Side-chain replacements in a minibinder against a PadR family protein

A histidine projects from a helix of the target, a bacterial protein containing the N-terminal domain of the transcription regulator PadR. Small and nonpolar residues lie around this histidine, and an arginine-rich stretch runs nearby. A 91-residue minibinder faces the site mainly with its first helix.

Target sequence: MKGYLGEFEELVLLTVAGLGEEAYGASIKELIENRTNRNISIGALHSTITRLEEKGLLKSWLGEPTQERGGRRKRFFEVTHQGKISLHEVKSLRDDLWKLSKSTLSLSR

Starting binder sequence: HNPGEPPASKEDVAEFFDMAFDIYELVIELLHGPLSRAEKRAYRREIRRQYRAVLAFMKEKGGFGEKQIQSAADARAMIREAFREVAEAEQ

Predicted starting complex, target first:
């Protein structure tokens, strides 16, 4: 299992990290769609979250009930220590490849 | 979408997705969680209750678009498949 993190898995982890204490299903979906202009089904997002939890890269807990949800509890998500390590490994690899590719990938005026 | 009906508010669309997401979580726990037979029966009852609540919410608020209608249909299909799988495993 060396060095793989799917593109969408990485996007979800980064989104959860960016949302901090507000990372739950609907907020994750909304932020990704707004920032990427992608249309993401609830099923696809939930499947990715499940895989990330199974890999130990994401964890969750139930929040307190609120009047707005009729007493329903939201499930919140947080990137684990291992998830942070995985994100940094992918970033480090990309940074190294960008350094190597700098002249070739330069945007001309 | 009914002619003349105002679109669902942003708040109502967000609540719809929260309700739908809760159902997905229950279904995953039903299929993969360490649940006893009694707990699986309770989860199936709760999934049915919450799905009916989604439909009632959509009817009460009105104005939901094709994305929300399709998401509700997808949830129904997922529930049906999950219930079939659990029933087969309990034979």
């Amino acid at each position: 299992m060396k060095g793989y993190l799917g593109e969408f898995e990485e996007l979800v982890l980064l989104t959860v990290a960016g949302l901090g204490e507000e990372a739950y299903g609907a907020s994750i979906k909304e932020l990704i769609e707004n920032r990427t202009n992608r249309n993401i089904s609830i099923g696809a997002l939930h499947s990715t979250i499940t895989r990330l939890e199974e890999k130990g890269l994401l964890k969750s807990w139930l929040g307190e009930p609120t009047q707005e949800r009729g007493g329903r509890r939201k499930r919140f998500f947080e990137v684990t220590h291992q998830g942070k390590i995985s994100l940094h490994e992918v970033k480090s690899l990309r940074d190294d490849l960008w350094k190597l590719s700098k002249s070739t990938l330069s945007l001309s005026r | 979408h009914n002619p003349g009906e105002p679109p669902a508010s942003k708040e109502d669309v967000a609540e719809f997705f929260d309700m739908a997401f809760d159902i997905y979580e229950l279904v995953i726990e039903l299929l993969h969680g360490p649940l006893s037979r009694a707990e699986k029966r309770a989860y199936r009852r709760e999934i049915r209750r919450q799905y009916r609540a989604v439909l009632a919410f959509m009817k009460e608020k009105g104005g939901f678009g094709e994305k929300q209608i399709q998401s509700a249909a997808d949830a129904r299909a997922m529930i049906r498949e999950a219930f079939r799988e659990v029933a087969e495993a309990e034979q």

The structures and the changes in binding described here are all predictions, not measurements. Each mutant is made from the best design so far and compared with it.

Q: In the binder's first helix, F21 rests against target G25, I42, L45 and H46. What does F21Q do?

A: Predicted affinity decreases, and the mutant cannot be placed reliably on the target. Glutamine probably makes a poor substitute for a broad nonpolar ring on this largely hydrophobic patch. F21 stays.

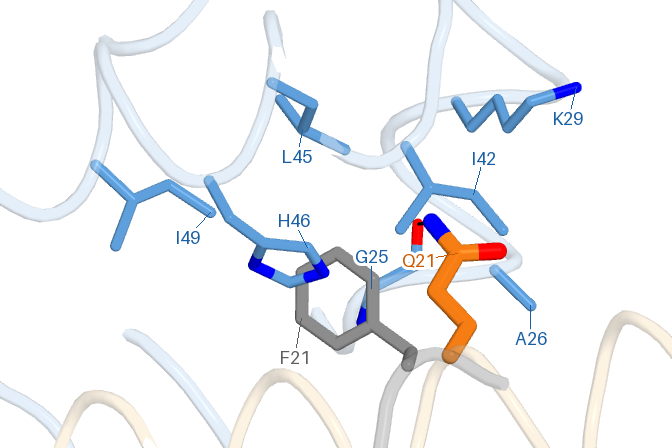
F21Q beside target G25, I42, L45 and H46, with the old side chain in gray, the new one in orange and target residues in blue. Each close-up shows one of several predicted models, with close polar atoms joined by dashes; only those that persist from model to model count as bonds in the text.

Q: Binder K67, in the third helix, only grazes target N39. How does K67Y fare?

A: It underperforms in silico and is set aside. Its binding position is uncertain, and the slight contact made by the lysine does not explain the loss.

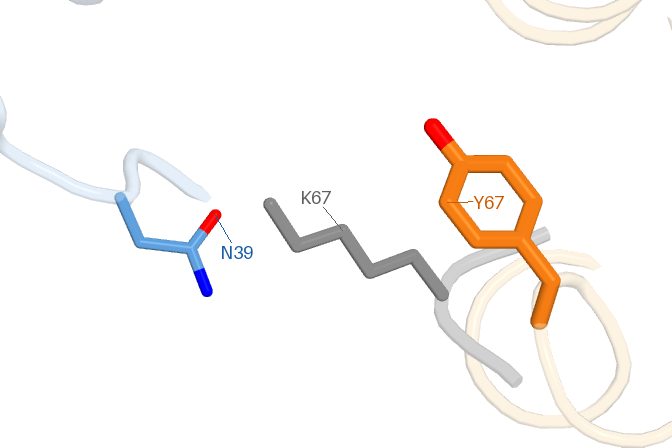
K67Y, overlaid on the earlier design's pose, near target N39.

Q: Back in the first helix, binder D18 forms a salt bridge with R69 in a target loop. What happens with D18M?

A: The replacement is predicted to be damaging, and no dependable complex emerges. Methionine has no charge to offer the arginine, which may account for the result. D18 is retained.

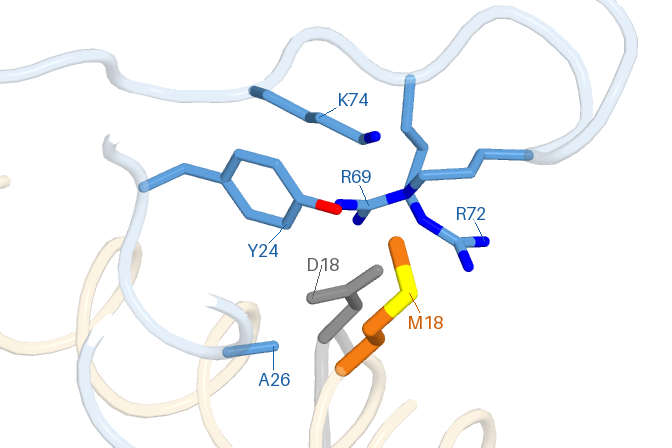
D18M with target Y24, A26, R69, R72 and K74.

Q: One turn earlier, binder E15 makes a salt bridge with target R72. What is the effect of E15P?

A: A predicted loss follows, so E15 stays. The mutant has no well-defined placement. Proline removes the charge, but it also lacks the backbone amide hydrogen used in helical hydrogen bonds and may distort the binding helix.

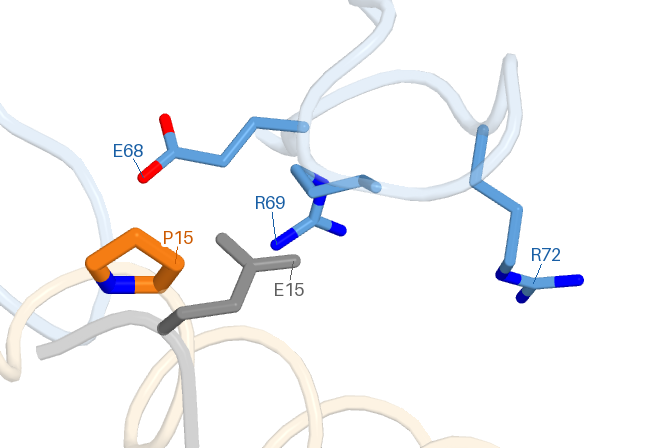
E15P near target E68, R69 and R72.

Q: D18R reverses the charge of the binder residue paired with target R69. How does it compare?

A: Predicted affinity decreases, and the replacement is dropped. The modelled arrangement is too uncertain to give contacts, though repulsion between the new arginine and those of the target is a plausible cause.

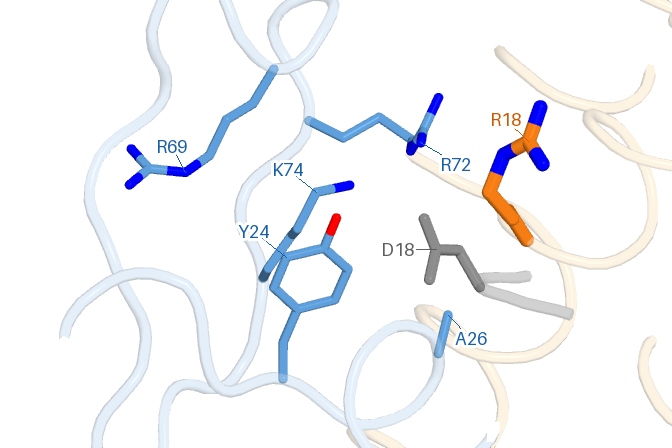
D18R alongside target R69, R72 and K74.

Q: E15S puts a small polar side chain in place of the binder glutamate that pairs with target R72. What follows?

A: It is predicted to be tolerated, with no clear advantage, and is not carried forward. Binder S15 merely brushes target E68 and R69. Elsewhere, binder F17 gains contact with target A26, binder D18 hydrogen-bonds to that alanine's backbone, and binder F21 reaches target I49. The salt bridge seems dispensable or compensated, suggesting that proline's problem goes beyond lost charge.

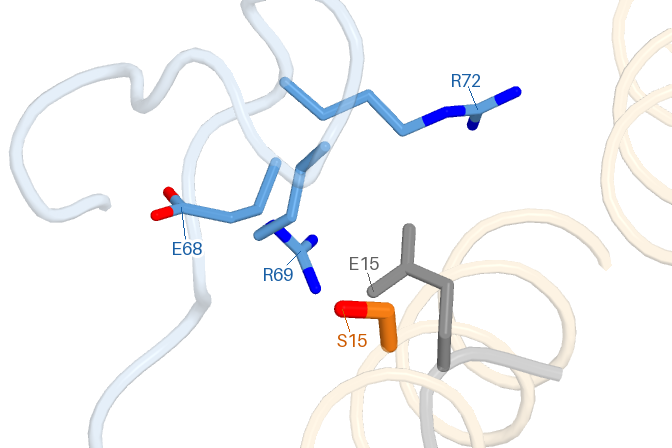
E15S beside target E68, R69 and R72.

Q: What about serine in place of binder D18, the partner of target R69, as in D18S?

A: This mutant underperforms in silico and is not kept. It settles into no trustworthy binding position. Being short and polar is apparently not enough here without the negative charge.

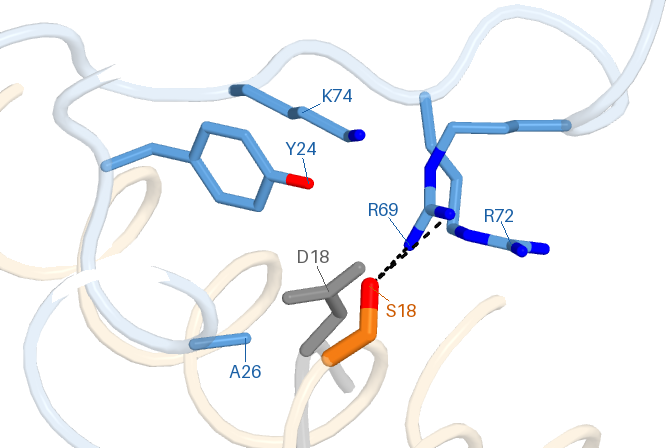
D18S with target Y24, A26, R69 and R72.

Q: D18Y exchanges the same binder aspartate, bridged to target R69, for a ring bearing a hydroxyl. What is the result?

A: The result is a predicted loss, and the aspartate remains. How the mutant would sit is unclear. Tyrosine can hydrogen-bond, but presumably cannot make up for the ion pair.

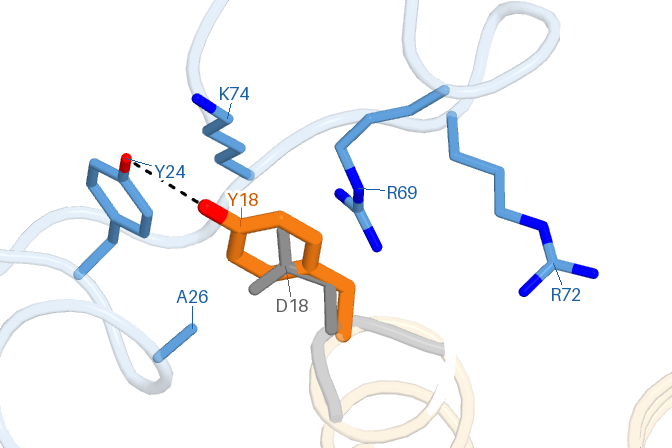
D18Y near target Y24, A26, R69 and K74.

Q: With D18F, the binder offers a wholly nonpolar ring where it had a salt bridge to target R69. How does that do?

A: It is predicted to be damaging and gives no reliable geometry, leaving the starting design as the best so far. Methionine, arginine, serine, tyrosine and phenylalanine differ widely in shape, so the missing carboxylate is the simplest shared explanation.

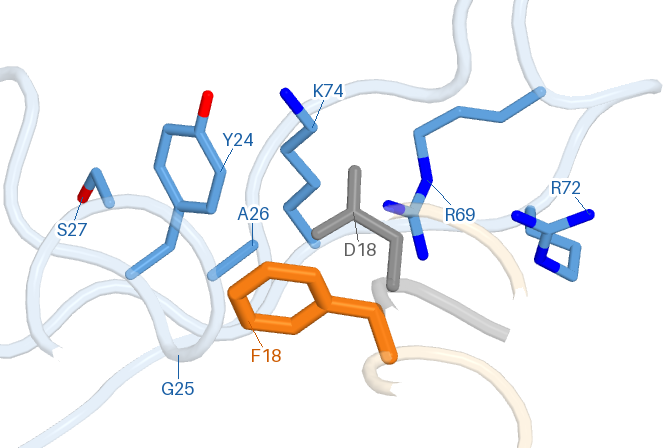
D18F, superimposed on the earlier design's pose, with target Y24, A26, R69 and R72.

Q: The binder's own Y24, in the first helix, lies against target I42, G43 and H46. What does Y24H change?

A: Predicted affinity is about the same, and the tyrosine stays. Of those contacts, histidine keeps only target I42. The smaller ring appears adequate, so the wider reach of tyrosine may contribute little.

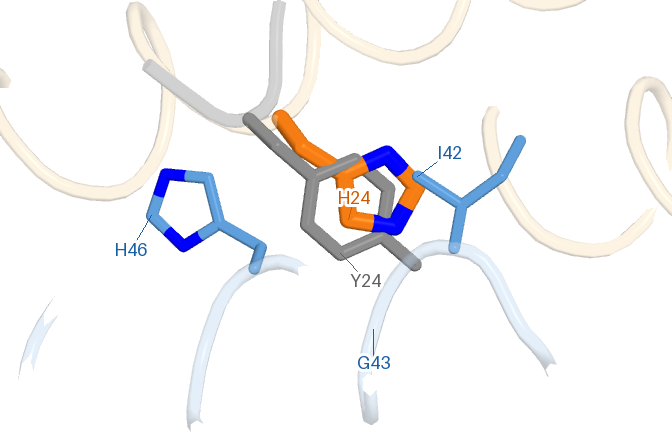
Binder Y24H beside target I42, G43 and H46.

Q: Binder F17, also in the first helix, leans on target K29 and I42. What comes of adding a hydroxyl with F17Y?

A: Predicted affinity increases, and this mutant becomes the best design so far. Y17 preserves those contacts and extends to target A26, while binder D18 gains a hydrogen bond to the A26 backbone. Tyrosine may suit this partly polar spot by keeping the ring and adding a polar tip. Similar contacts appear with E15S without a predicted gain, so they are unlikely to be the whole explanation.

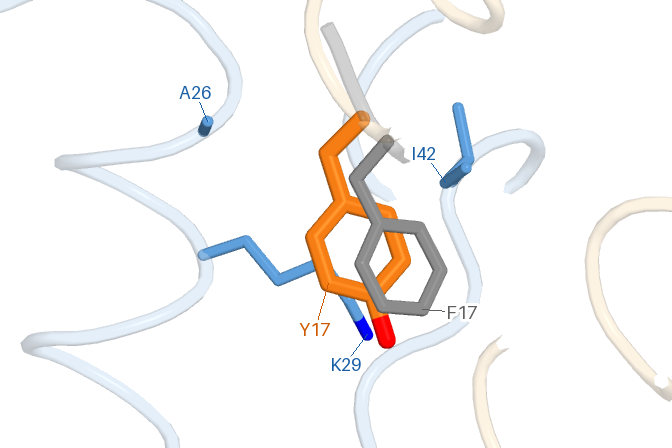
F17Y with target A26, K29 and I42.

Q: With Y17 in place, binder F21 touches target G25, I42, L45, H46 and I49. How does F21V perform?

A: It underperforms in silico by a wide margin, and F21 is kept. No convincing complex is obtained. Valine is nonpolar, but probably too short to cover the patch, and its branching near the backbone is less suited to a helix.

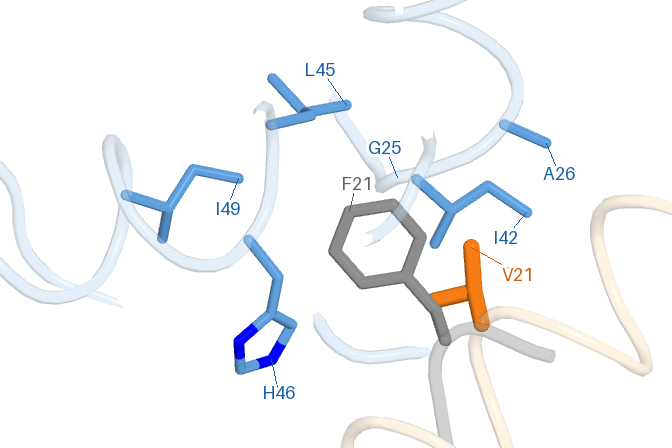
F21V among target G25, I42, L45, H46 and I49.

Q: Next along the helix, binder D22 forms salt bridges with target R69 and R72 and lies against the latter. What does D22Q do?

A: The replacement is predicted to be tolerated but brings no gain, so D22 stays. Glutamine only skims target R72 and R73. Binder E25 gains close contact with target R75, and binder D18 loses its hydrogen bond to target A26. These salt bridges may be worth little because other binder acids lie near the same arginines.

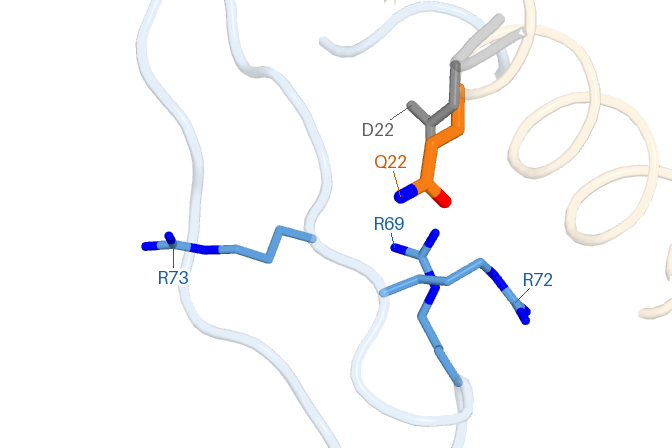
D22Q near target R69, R72 and R73.

Q: F21E places an acid where the binder's ring meets target G25, I42, L45, H46 and I49. What happens?

A: Predicted affinity decreases sharply, and the mutant is discarded. Its placement is unresolved, but burying a charge against nonpolar residues is likely to be costly. Together with glutamine and valine, this suggests that the position needs both bulk and hydrophobicity.

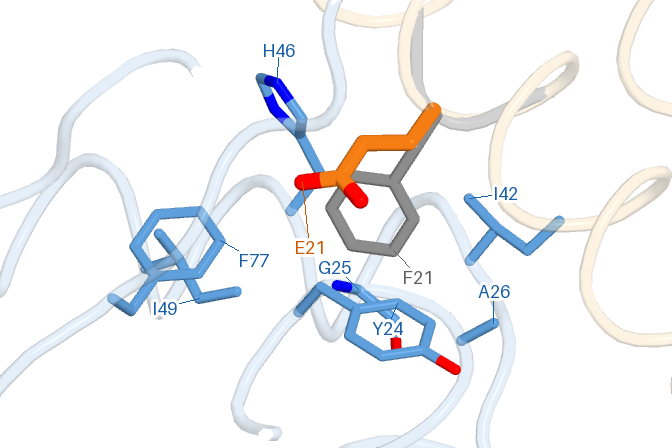
F21E, laid over the earlier design's pose, with target G25, I42, H46, I49 and F77.

Q: A turn further on, binder E25 makes a salt bridge with R75 on a target strand. How does E25L fare?

A: It brings a large predicted loss, so E25 remains. The mutant lacks a dependable binding position. Leucine generally suits helices, which points to the lost pairing with the arginine as a likelier cause than a weakened helix.

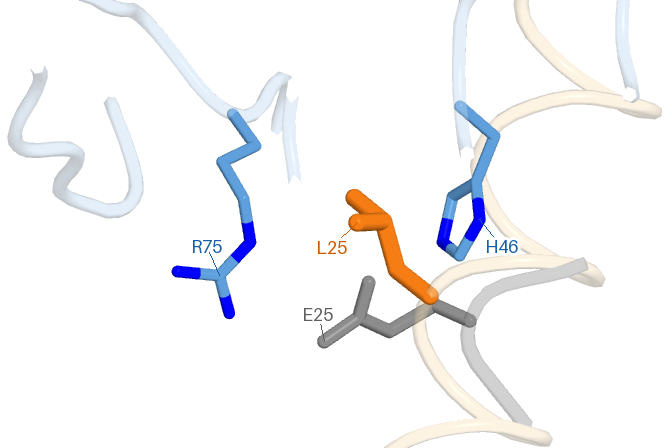
E25L beside target H46 and R75.

Q: In the design carrying Y17, binder D18 touches target Y24, hydrogen-bonds to the backbone of target A26 and forms a salt bridge with target K74. What does D18S do in this setting?

A: It is predicted to be damaging here too and is not adopted. Serine makes a hydrogen bond to target R69 in place of those contacts. A neutral hydroxyl again seems a poor stand-in for an acid among these basic residues.

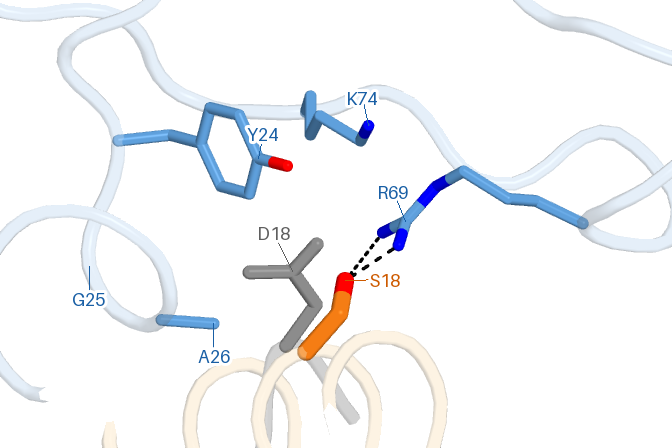
D18S with target Y24, G25, A26, R69 and K74.

Q: Binder A14, early in the first helix, makes only glancing contact with target A26. What is the effect of A14D?

A: Predicted affinity increases greatly, and D14 joins Y17 in the best design so far. The aspartate rests against target Y24 and hydrogen-bonds to it. Engaging a residue that alanine does not reach probably outweighs the apparent drawbacks: D14 sits near the like charge of target E30, and binder D18 loses its hydrogen bond to the backbone of target A26.

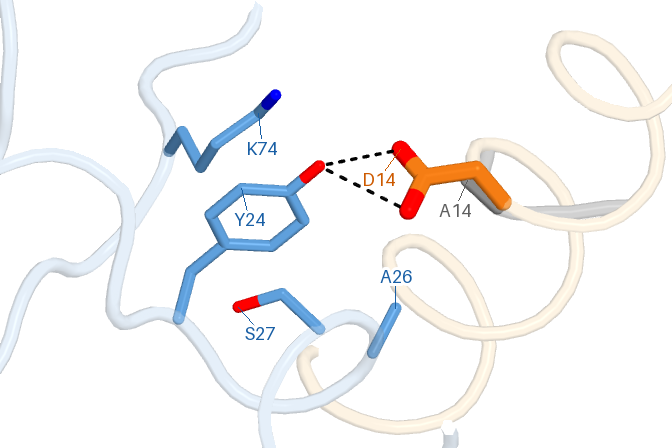
A14D near target Y24, A26, S27 and K74.

Q: Toward the other end of that helix, binder I28 sits against target H46. How does I28K compare?

A: It far outperforms the best design so far in silico and takes its place. Lysine keeps contact with target H46, reaches target T50 and forms a salt bridge with target E53. Binder F21 trades target L45 for F77, and binder E25 settles against target R75. Lysine likely fits because its hydrocarbon stem preserves the packing while its charged tip reaches an acid.

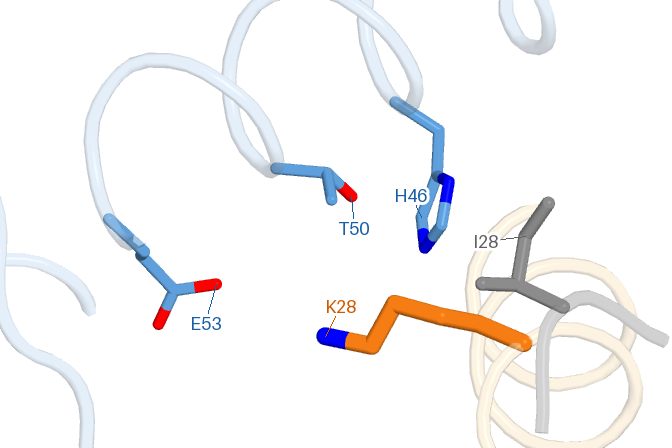
I28K with target H46, T50 and E53.

Q: In the middle of the helix, binder A20 is just within reach of target I42. What does A20L do?

A: Predicted affinity is essentially unchanged, and alanine is retained. Leucine makes fuller contact with target I42, but binder Y24 loses its own contact there, and binder K28 loses its salt bridge to target E53. These changes may simply cancel.

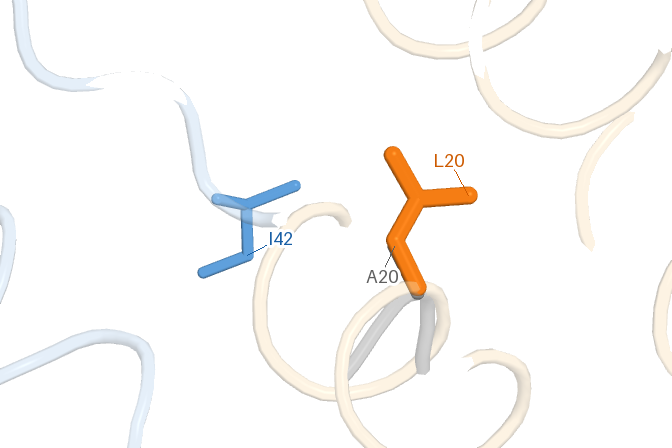
A20L beside target I42.

The best design overall is A14D/F17Y/I28K, which shows a large predicted gain over the start and has a confidently modelled interface.

Final binder sequence: HNPGEPPASKEDVDEFYDMAFDIYELVKELLHGPLSRAEKRAYRREIRRQYRAVLAFMKEKGGFGEKQIQSAADARAMIREAFREVAEAEQ

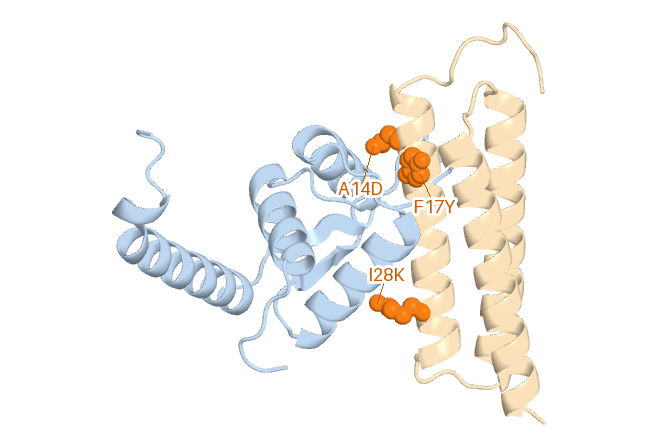
The whole final complex, with the target in pale blue, the binder in pale orange and the side chains that differ from the start as orange spheres.

For this target, the predictions favor a binding helix with an aromatic center bordered by well-placed charges. Binder position 21 calls for a large nonpolar ring against target G25, I42, H46, I49 and F77. Beside it, tyrosine is preferred to phenylalanine at binder position 17. Around this center, the favored binder residues are D14 to hydrogen-bond with target Y24, D18 to face the basic loop carrying target R69 and R72, E25 to pair with target R75, and K28 to lie along target H46 and T50 and reach E53.

The predictions leave more freedom elsewhere in the binder, accepting serine at 15, leucine at 20, glutamine at 22 and histidine at 24, each tried alone. They argue against a small, polar or charged side chain at 21, against giving up the acid at 18 or exchanging the one at 25 for leucine, and against proline at 15 or tyrosine at 67.